Mutating a nanobody against a streptococcal acyltransferase

The starting design was a nanobody that sat across a strand and a helical face of its target, a Streptococcus protein annotated as a sortase-related acyltransferase. Every structure here was computed, and every outcome came from comparing predicted interfaces, with nothing measured.

Target sequence: MDEFASRIEKTLEKFPYLVAVEEGAFVGYAYASTYYARAAYDWTVELSVYIQQEARGKGIGTLLYNALERELTARGFKNFLACIALPNPASIALHEKRGYEQVAHFKKVGYKFDTWHDIVWLQKSLVGKQNED

Starting nanobody: QVQLVESGGGLVQSGDSLRLSCTASGRISDFDFVGWYRQAPGKRRELVADIPGDNLKIYADSVKGRFTISRDNTKDTVYLQMNSLKPEDTAVYYCNAVILKLEEDYWGKGTQVTVSS

Modelled complex:
């Protein structure tokens, strides 16, 4: 609880934090955060998205990522990363449709609910692509 | 060439409301995104609210529940209703419209909102 509130406050100081509302009701959010706090990684961010269960399958994640990525690109960021705990085919499909590619697979690195889980990292890089597409 | 003209800014006190309007010289329904950004002195410009479709609205977390974006396609106008204003909402507010496929990005000249305590 306290850590989550602190994370929102620090994200609001540096990065976009976007909330989706449908007919007056909260349906999801997306935000960016520091990938690694050394200057060499200043142009790299990790992106996160959450859609309420009842609102999934309506393209809301795509719309949130459209707005988030446009804001991050305008701010000069060059690498967008997503860390996805497996299994999560919906999240993987969302990112792949947007041009992210899997760049890492870490086996049994997370422990939650008495179970070890894998994670994958997906990356969308804008480095050297200013004049393409 | 589309022009965006903002209006409705001003000086108000904390807790007051303001309504911003942005009128386009072309059809606002032709854009993929239409919305509002703001820039406070010494800070980066940030997204405030965006309306990419009829039923979905996207807000910065800092304004959720206080600001409401809407549009009237018959008047080619987008609105930002700002309630419960705080001094940290002080900024120049810009209307923005985007056609992603054409990589066209249109900005108004901005309207100043100043909220005193």
């Amino acid at each position: 609880m306290d850590e989550f509130a602190s994370r929102i406050e620090k994200t609001l100081e540096k990065f976009p934090y976007l909330v989706a509302v449908e007919e007056g009701a909260f349906v999801g959010y997306a935000y960016a955060s520091t990938y690694y706090a050394r200057a060499a990684y200043d142009w790299t961010v990790e992106l996160s998205v959450y859609i309420q269960q009842e609102a999934r399958g309506k393209g809301i994640g795509t719309l949130l990522y459209n707005a988030l990525e446009r804001e991050l690109t305008a701010r000069g960021f060059k690498n967008f990363l997503a860390c996805i705990a497996l299994p999560n085919p919906a999240s993987i499909a969302l990112h792949e449709k947007r041009g992210y590619e899997q760049v890492a697979h870490f086996k049994k690195v997370g422990y939650k609910f008495d179970t070890w889980h894998d994670i994958v990292w997906l990356q969308k890089s804008l480095v050297g692509k200013q004049n393409e597409d | 060439q589309v022009q965006l003209v903002e209006s409705g800014g001003g000086l108000v006190q904390s807790g007051d409301s303001l309504r911003l309007s942005c009128t386009a010289s072309g059809r606002i329904s032709d854009f993929d995104f239409v919305g509002w950004y703001r820039q406070a002195p010494g800070k980066r410009r940030e997204l405030v609210a965006d309306i990419p479709g009829d039923n979905l609205k996207i807000y910065a977390d800092s304004v959720k529940g206080r600001f409401t974006i809407s549009r009237d396609n018959t008047k080619d106008t987008v609105y930002l209703q700002m309630n419960s204003l705080k001094p940290e909402d002080t900024a120049v507010y810009y209307c923005n419209a985007v056609i992603l496929k054409l990589e066209e990005d249109y900005w108004g000249k901005g309207t100043q909102v100043t909220v005193s305590s």

Numbering runs sequentially along each chain and follows no antibody scheme. The nanobody's K57 and Y59 in CDR2, and D61 just beyond, paired backbone to backbone with the target strand at V21, V19 and Y17. Its P52, L56 and I58 covered a hydrophobic patch formed by the target's L18, I60, L63 and L64. Farther along, its Y37, N96 and D105 made polar bonds to the target's R70. This design served as the first lead.

The first mutant changed Y to F at position 59 and E to L at position 103. Y59 had bonded to the backbone of target V19 and rested on V21, while E103 in CDR3 only grazed target D133. The mutant was predicted to be a poorer binder than the current lead. It had no reliable pose, so its contacts could not show which mutation mattered.

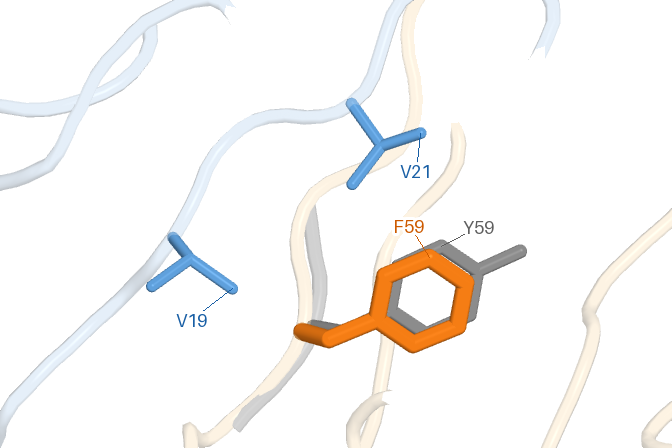
Y to F at position 59 beside target V19 and V21, with the old side chain gray, the new one orange and target residues blue. Here and below, any dashes link polar atoms that lie close in one sampled model; the discussion ignores those that don't recur across predictions.

Next came P to N at position 52 and L to H at position 56. Both old residues had leaned on target L63, and L56 also on I60. With these mutations, predicted affinity fell. The model could not place the nanobody with confidence, perhaps because polar side chains suited this greasy patch poorly.

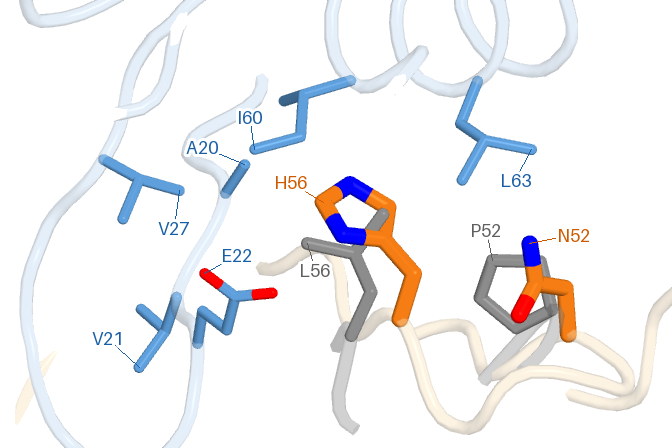
P to N at position 52 and L to H at position 56, overlaid on the lead's pose near target I60 and L63.

Another mutant combined F to L at position 33 with Y to N at position 59. F33 in CDR1 had lain against target N66, and Y59 against V21. The computed call was worse, and the pose was uncertain. Asparagine keeps the backbone groups needed for strand pairing, but may have covered the valine less well.

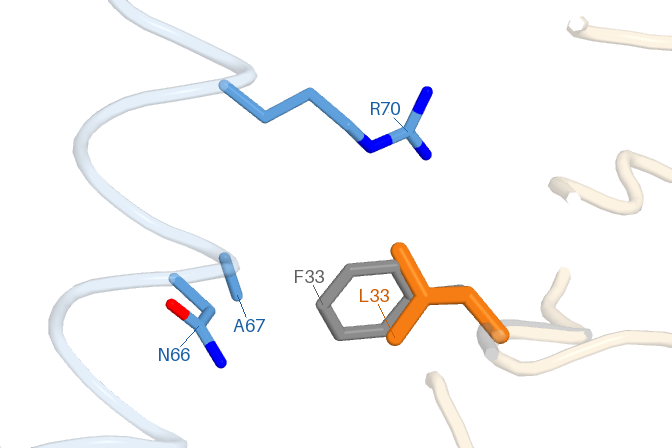
F to L at position 33, overlaid on the lead's pose near target N66, A67 and R70.

P to A at position 52 was then paired with L to Y at position 56, again replacing residues that sat on target L63. The pair was modelled as affinity-reducing, with no dependable pose. Alanine may have loosened a loop that proline held rigid, or tyrosine may have been too bulky.

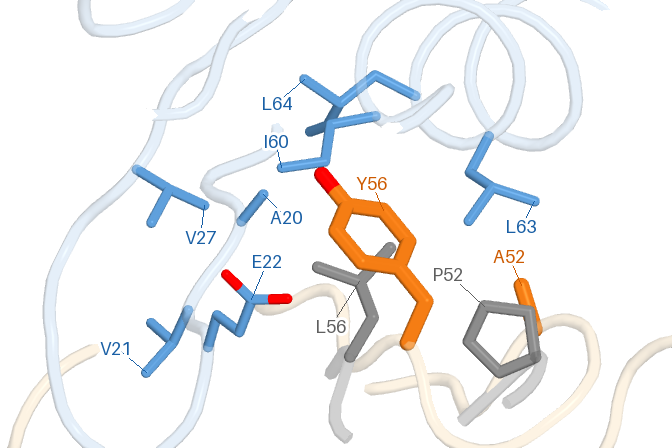
P to A at position 52 and L to Y at position 56, overlaid on the lead's pose near target I60, L63 and L64.

N to H at position 55 came with Y to N at position 59. N55 had only brushed target V21, E22 and E23, whereas Y59 lay along the strand. Recognition was expected to deteriorate, and no convincing complex emerged. Suspicion fell on the repeated loss of tyrosine, though it was never tested alone.

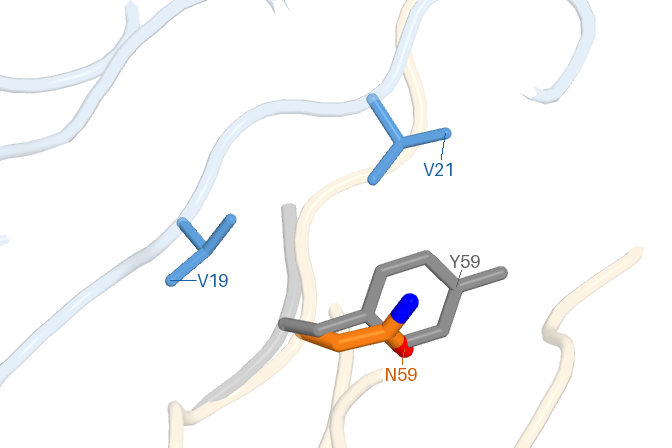
Y to N at position 59, overlaid on the lead's pose beside target V19 and V21.

A triple mutant carried P to R at position 52, L to V at position 56 and Y to W at position 59. The old residues had touched target L63, I60 and the strand between them. The prediction was for a poorer binder, again without a settled pose. Arginine could have crowded the hydrophobic patch, but any of these mutations might have been responsible.

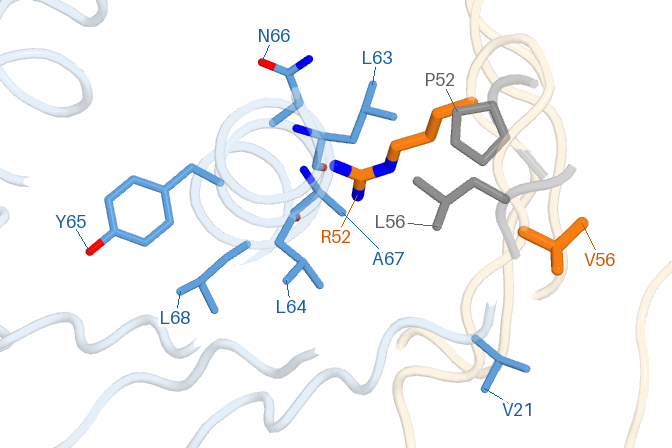
P to R at position 52 and L to V at position 56, overlaid on the lead's pose near target V21, L63 and L64.

The following mutant had N to S at position 55 and K to R at position 57. N55 had made only glancing contact, and K57 had paired with the backbone of target V21. Predicted affinity rose sharply, and this mutant became the current lead. S55 now hydrogen-bonded to target E22 and nestled against it, while R57 kept the backbone bond. The small hydroxyl plausibly fitted the end of the strand better, although the credit belonged to the pair.

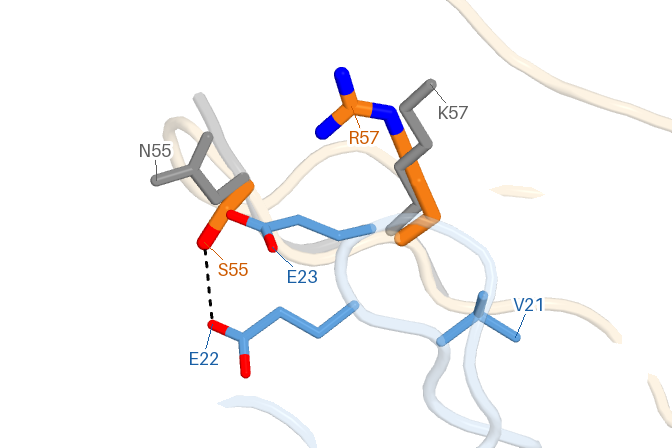
N to S at position 55 and K to R at position 57 beside target V21, E22 and E23.

On that background came D to G at position 54 and V to Q at position 98. D54 had no lasting contact, and V98 in CDR3 rested on target R70. The computed call was no real difference, so the lead was kept. G54 stayed clear of the target and Q98 still lay on R70, which probably left the interface much as it was.

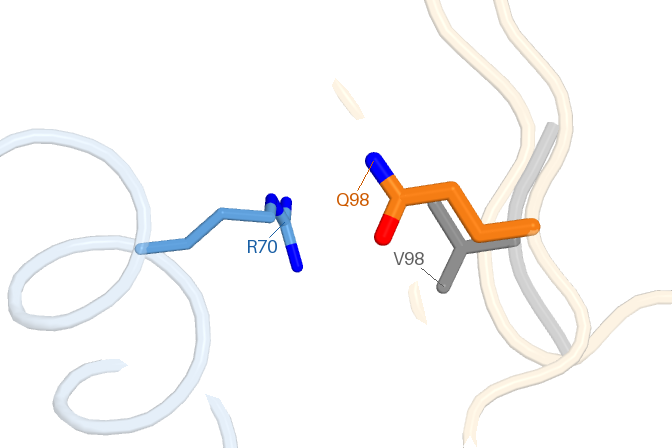
V to Q at position 98 beside target R70.

S to G at position 55 was tried with R to K at position 57. S55 had bonded to target E22, and R57 to the backbone of V21. The model rated this strongly affinity-reducing and gave no trustworthy pose. Glycine has no hydroxyl and makes a loop more flexible, but the return to lysine may also have counted.

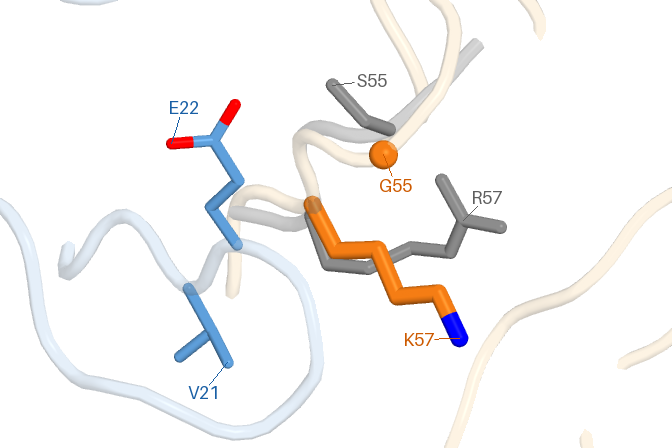
S to G at position 55 and R to K at position 57 near target V21 and E22.

Within CDR3, V to Q at position 98 was combined with L to F at position 100. V98 had lain on target R70, and L100 had skimmed N66. Recognition was predicted to deteriorate markedly. Q98 added a hydrogen bond to R70 and F100 just reached that arginine, while the nanobody's F33 lost its contact with N66. The new side chains may have disturbed their neighbours, though the contacts hardly explained so large a drop.

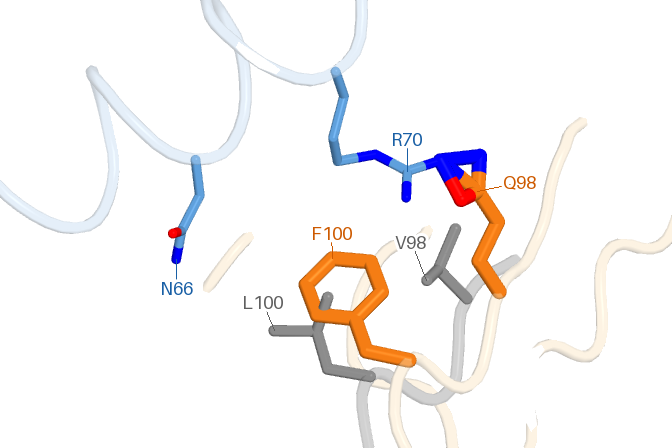
V to Q at position 98 and L to F at position 100 near target N66 and R70.

Another mutant changed S to D at position 55 and I to L at position 58. S55 had engaged target E22, and I58 had fitted against L18 and L64. It was predicted to bind far more weakly than the current lead, and its placement was unresolved. Aspartate would have brought negative charge next to E22, and leucine, which branches differently from isoleucine, may have fitted less snugly.

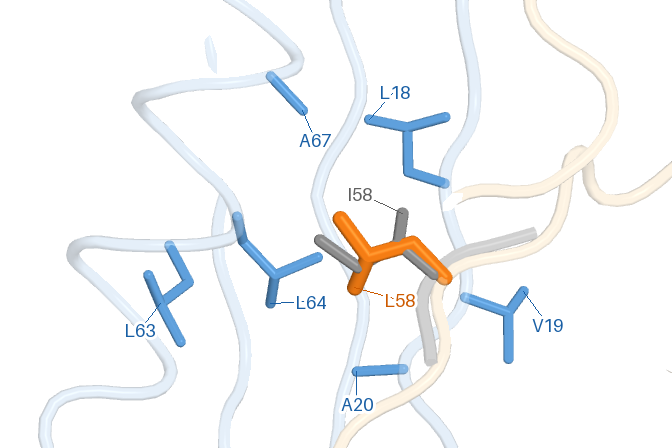
I to L at position 58 among target L18, A20, L63 and L64.

F to L at position 33 was next joined by L to G at position 56. In the current lead, F33 touched target N66 and R70, and L56 covered I60 and L63. Predicted affinity fell steeply, with no firm pose. Removing the side chain at 56 probably left the hydrophobic patch uncovered, although the share due to L33 was unknown.

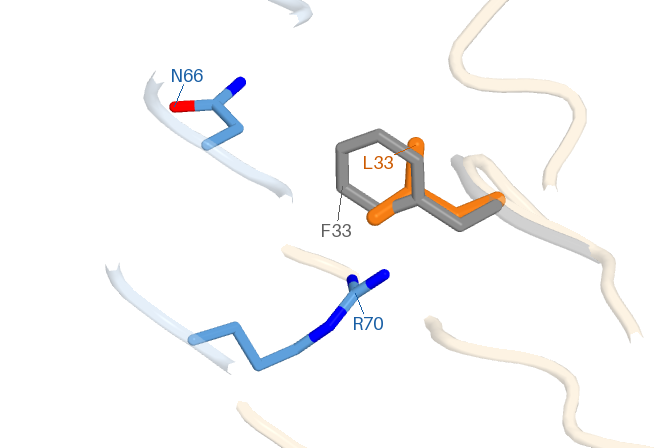
F to L at position 33, overlaid on the lead's pose beside target N66 and R70.

F to W at position 33 came with D to Y at position 50 in CDR2. F33 had rested on target N66 and R70, while D50 scarcely reached A67. The computed call was worse. W33 lay on A67 and R70, Y50 met A67 and bonded to the backbone of L63, and the nanobody's I58 gained A20 and L63. These added contacts did not explain the decline, though the large rings may have been awkward to accommodate.

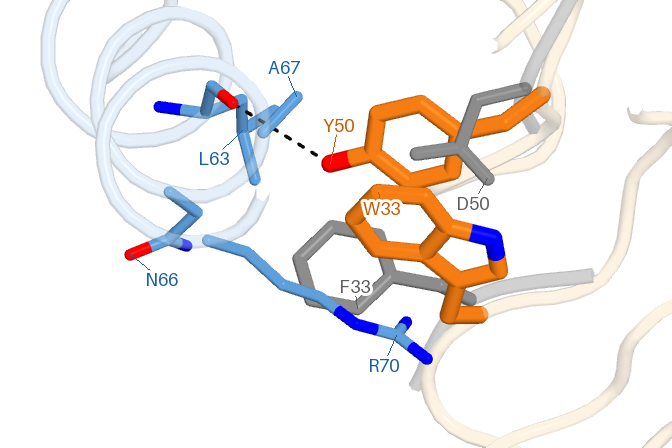
F to W at position 33 and D to Y at position 50 near target L63, N66, A67 and R70.

Then came G to R at position 53, L to F at position 100 and L to T at position 102. Neither G53 nor L102 had a steady contact, and L100 only skimmed target N66. The combination was modelled as affinity-enhancing and became the current lead. R53 formed a salt bridge with target E22, bonded to the backbone of K58 and lay across L63, while F100 and T102 remained peripheral. Nearby, S55 paired with the backbone of target E23, L56 reached E22 and I58 reached L63. Arginine, with its long hydrocarbon stem and charged tip, was the likeliest contributor, but it was not isolated.

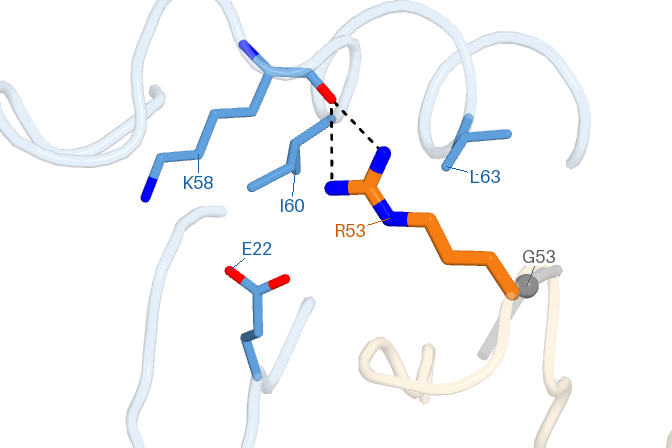
G to R at position 53 among target E22, K58, I60 and L63.

That lead received F to D at position 33 and L to I at position 56. F33 by then rested on target L63, and L56 on E22, I60 and L63. Recognition was expected to improve, and both mutations were kept. D33 made no steady contact, I56 kept the same partners, and I58 gained target A20. R53 lost its salt bridge to E22, and S55 lost its hold on that residue too. Isoleucine favors extended backbones and may have settled CDR2, but the contacts left the gain largely unexplained.

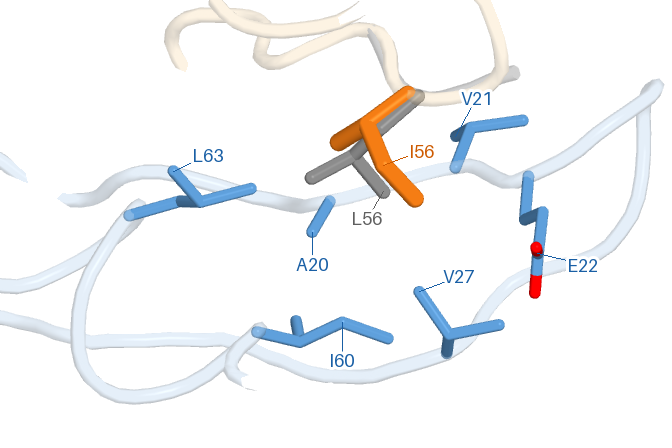
L to I at position 56 near target E22, I60 and L63.

This last mutant was the best overall, with a confidently modelled interface and far better predicted binding than the start. It carried D33, R53, S55, I56, R57, F100 and T102.

Final nanobody: QVQLVESGGGLVQSGDSLRLSCTASGRISDFDDVGWYRQAPGKRRELVADIPRDSIRIYADSVKGRFTISRDNTKDTVYLQMNSLKPEDTAVYYCNAVIFKTEEDYWGKGTQVTVSS

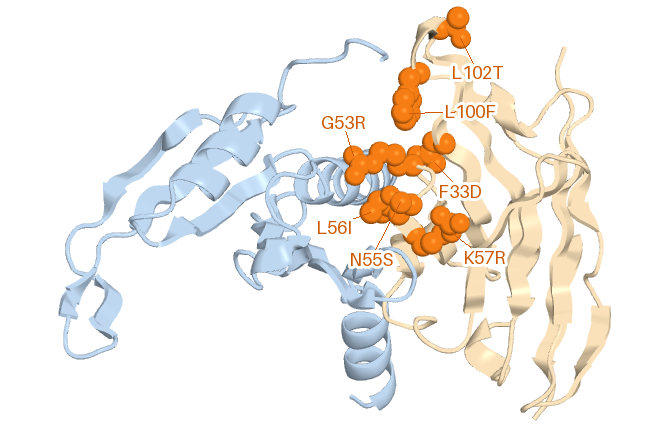
The whole final complex, with the target pale blue, the nanobody pale orange and side chains that differ from the start as orange spheres.

The predictions favored a binder that pairs its backbone with the target's Y17, V19, V21 and E23, using positions 61, 59, 57 and 55. Tyrosine at 59 was worth keeping, as was serine at 55 together with arginine at 57. The target's hydrophobic patch around L18, I60, L63 and L64 suited proline at 52 and isoleucine at 56 and 58, with arginine at 53 along its rim. The target's R70 kept the polar partners Y37, N96 and D105, which were never varied. The best design needed neither a ring at 33 nor a polar bond to the side chain of target E22.

With the caution that mutations always came in groups, the predictions argued against replacing P52 or Y59, against glycine or a ring at 56, against glycine or aspartate at 55, and against large rings at both 33 and 50. Extra contacts alone did not ensure better predicted binding.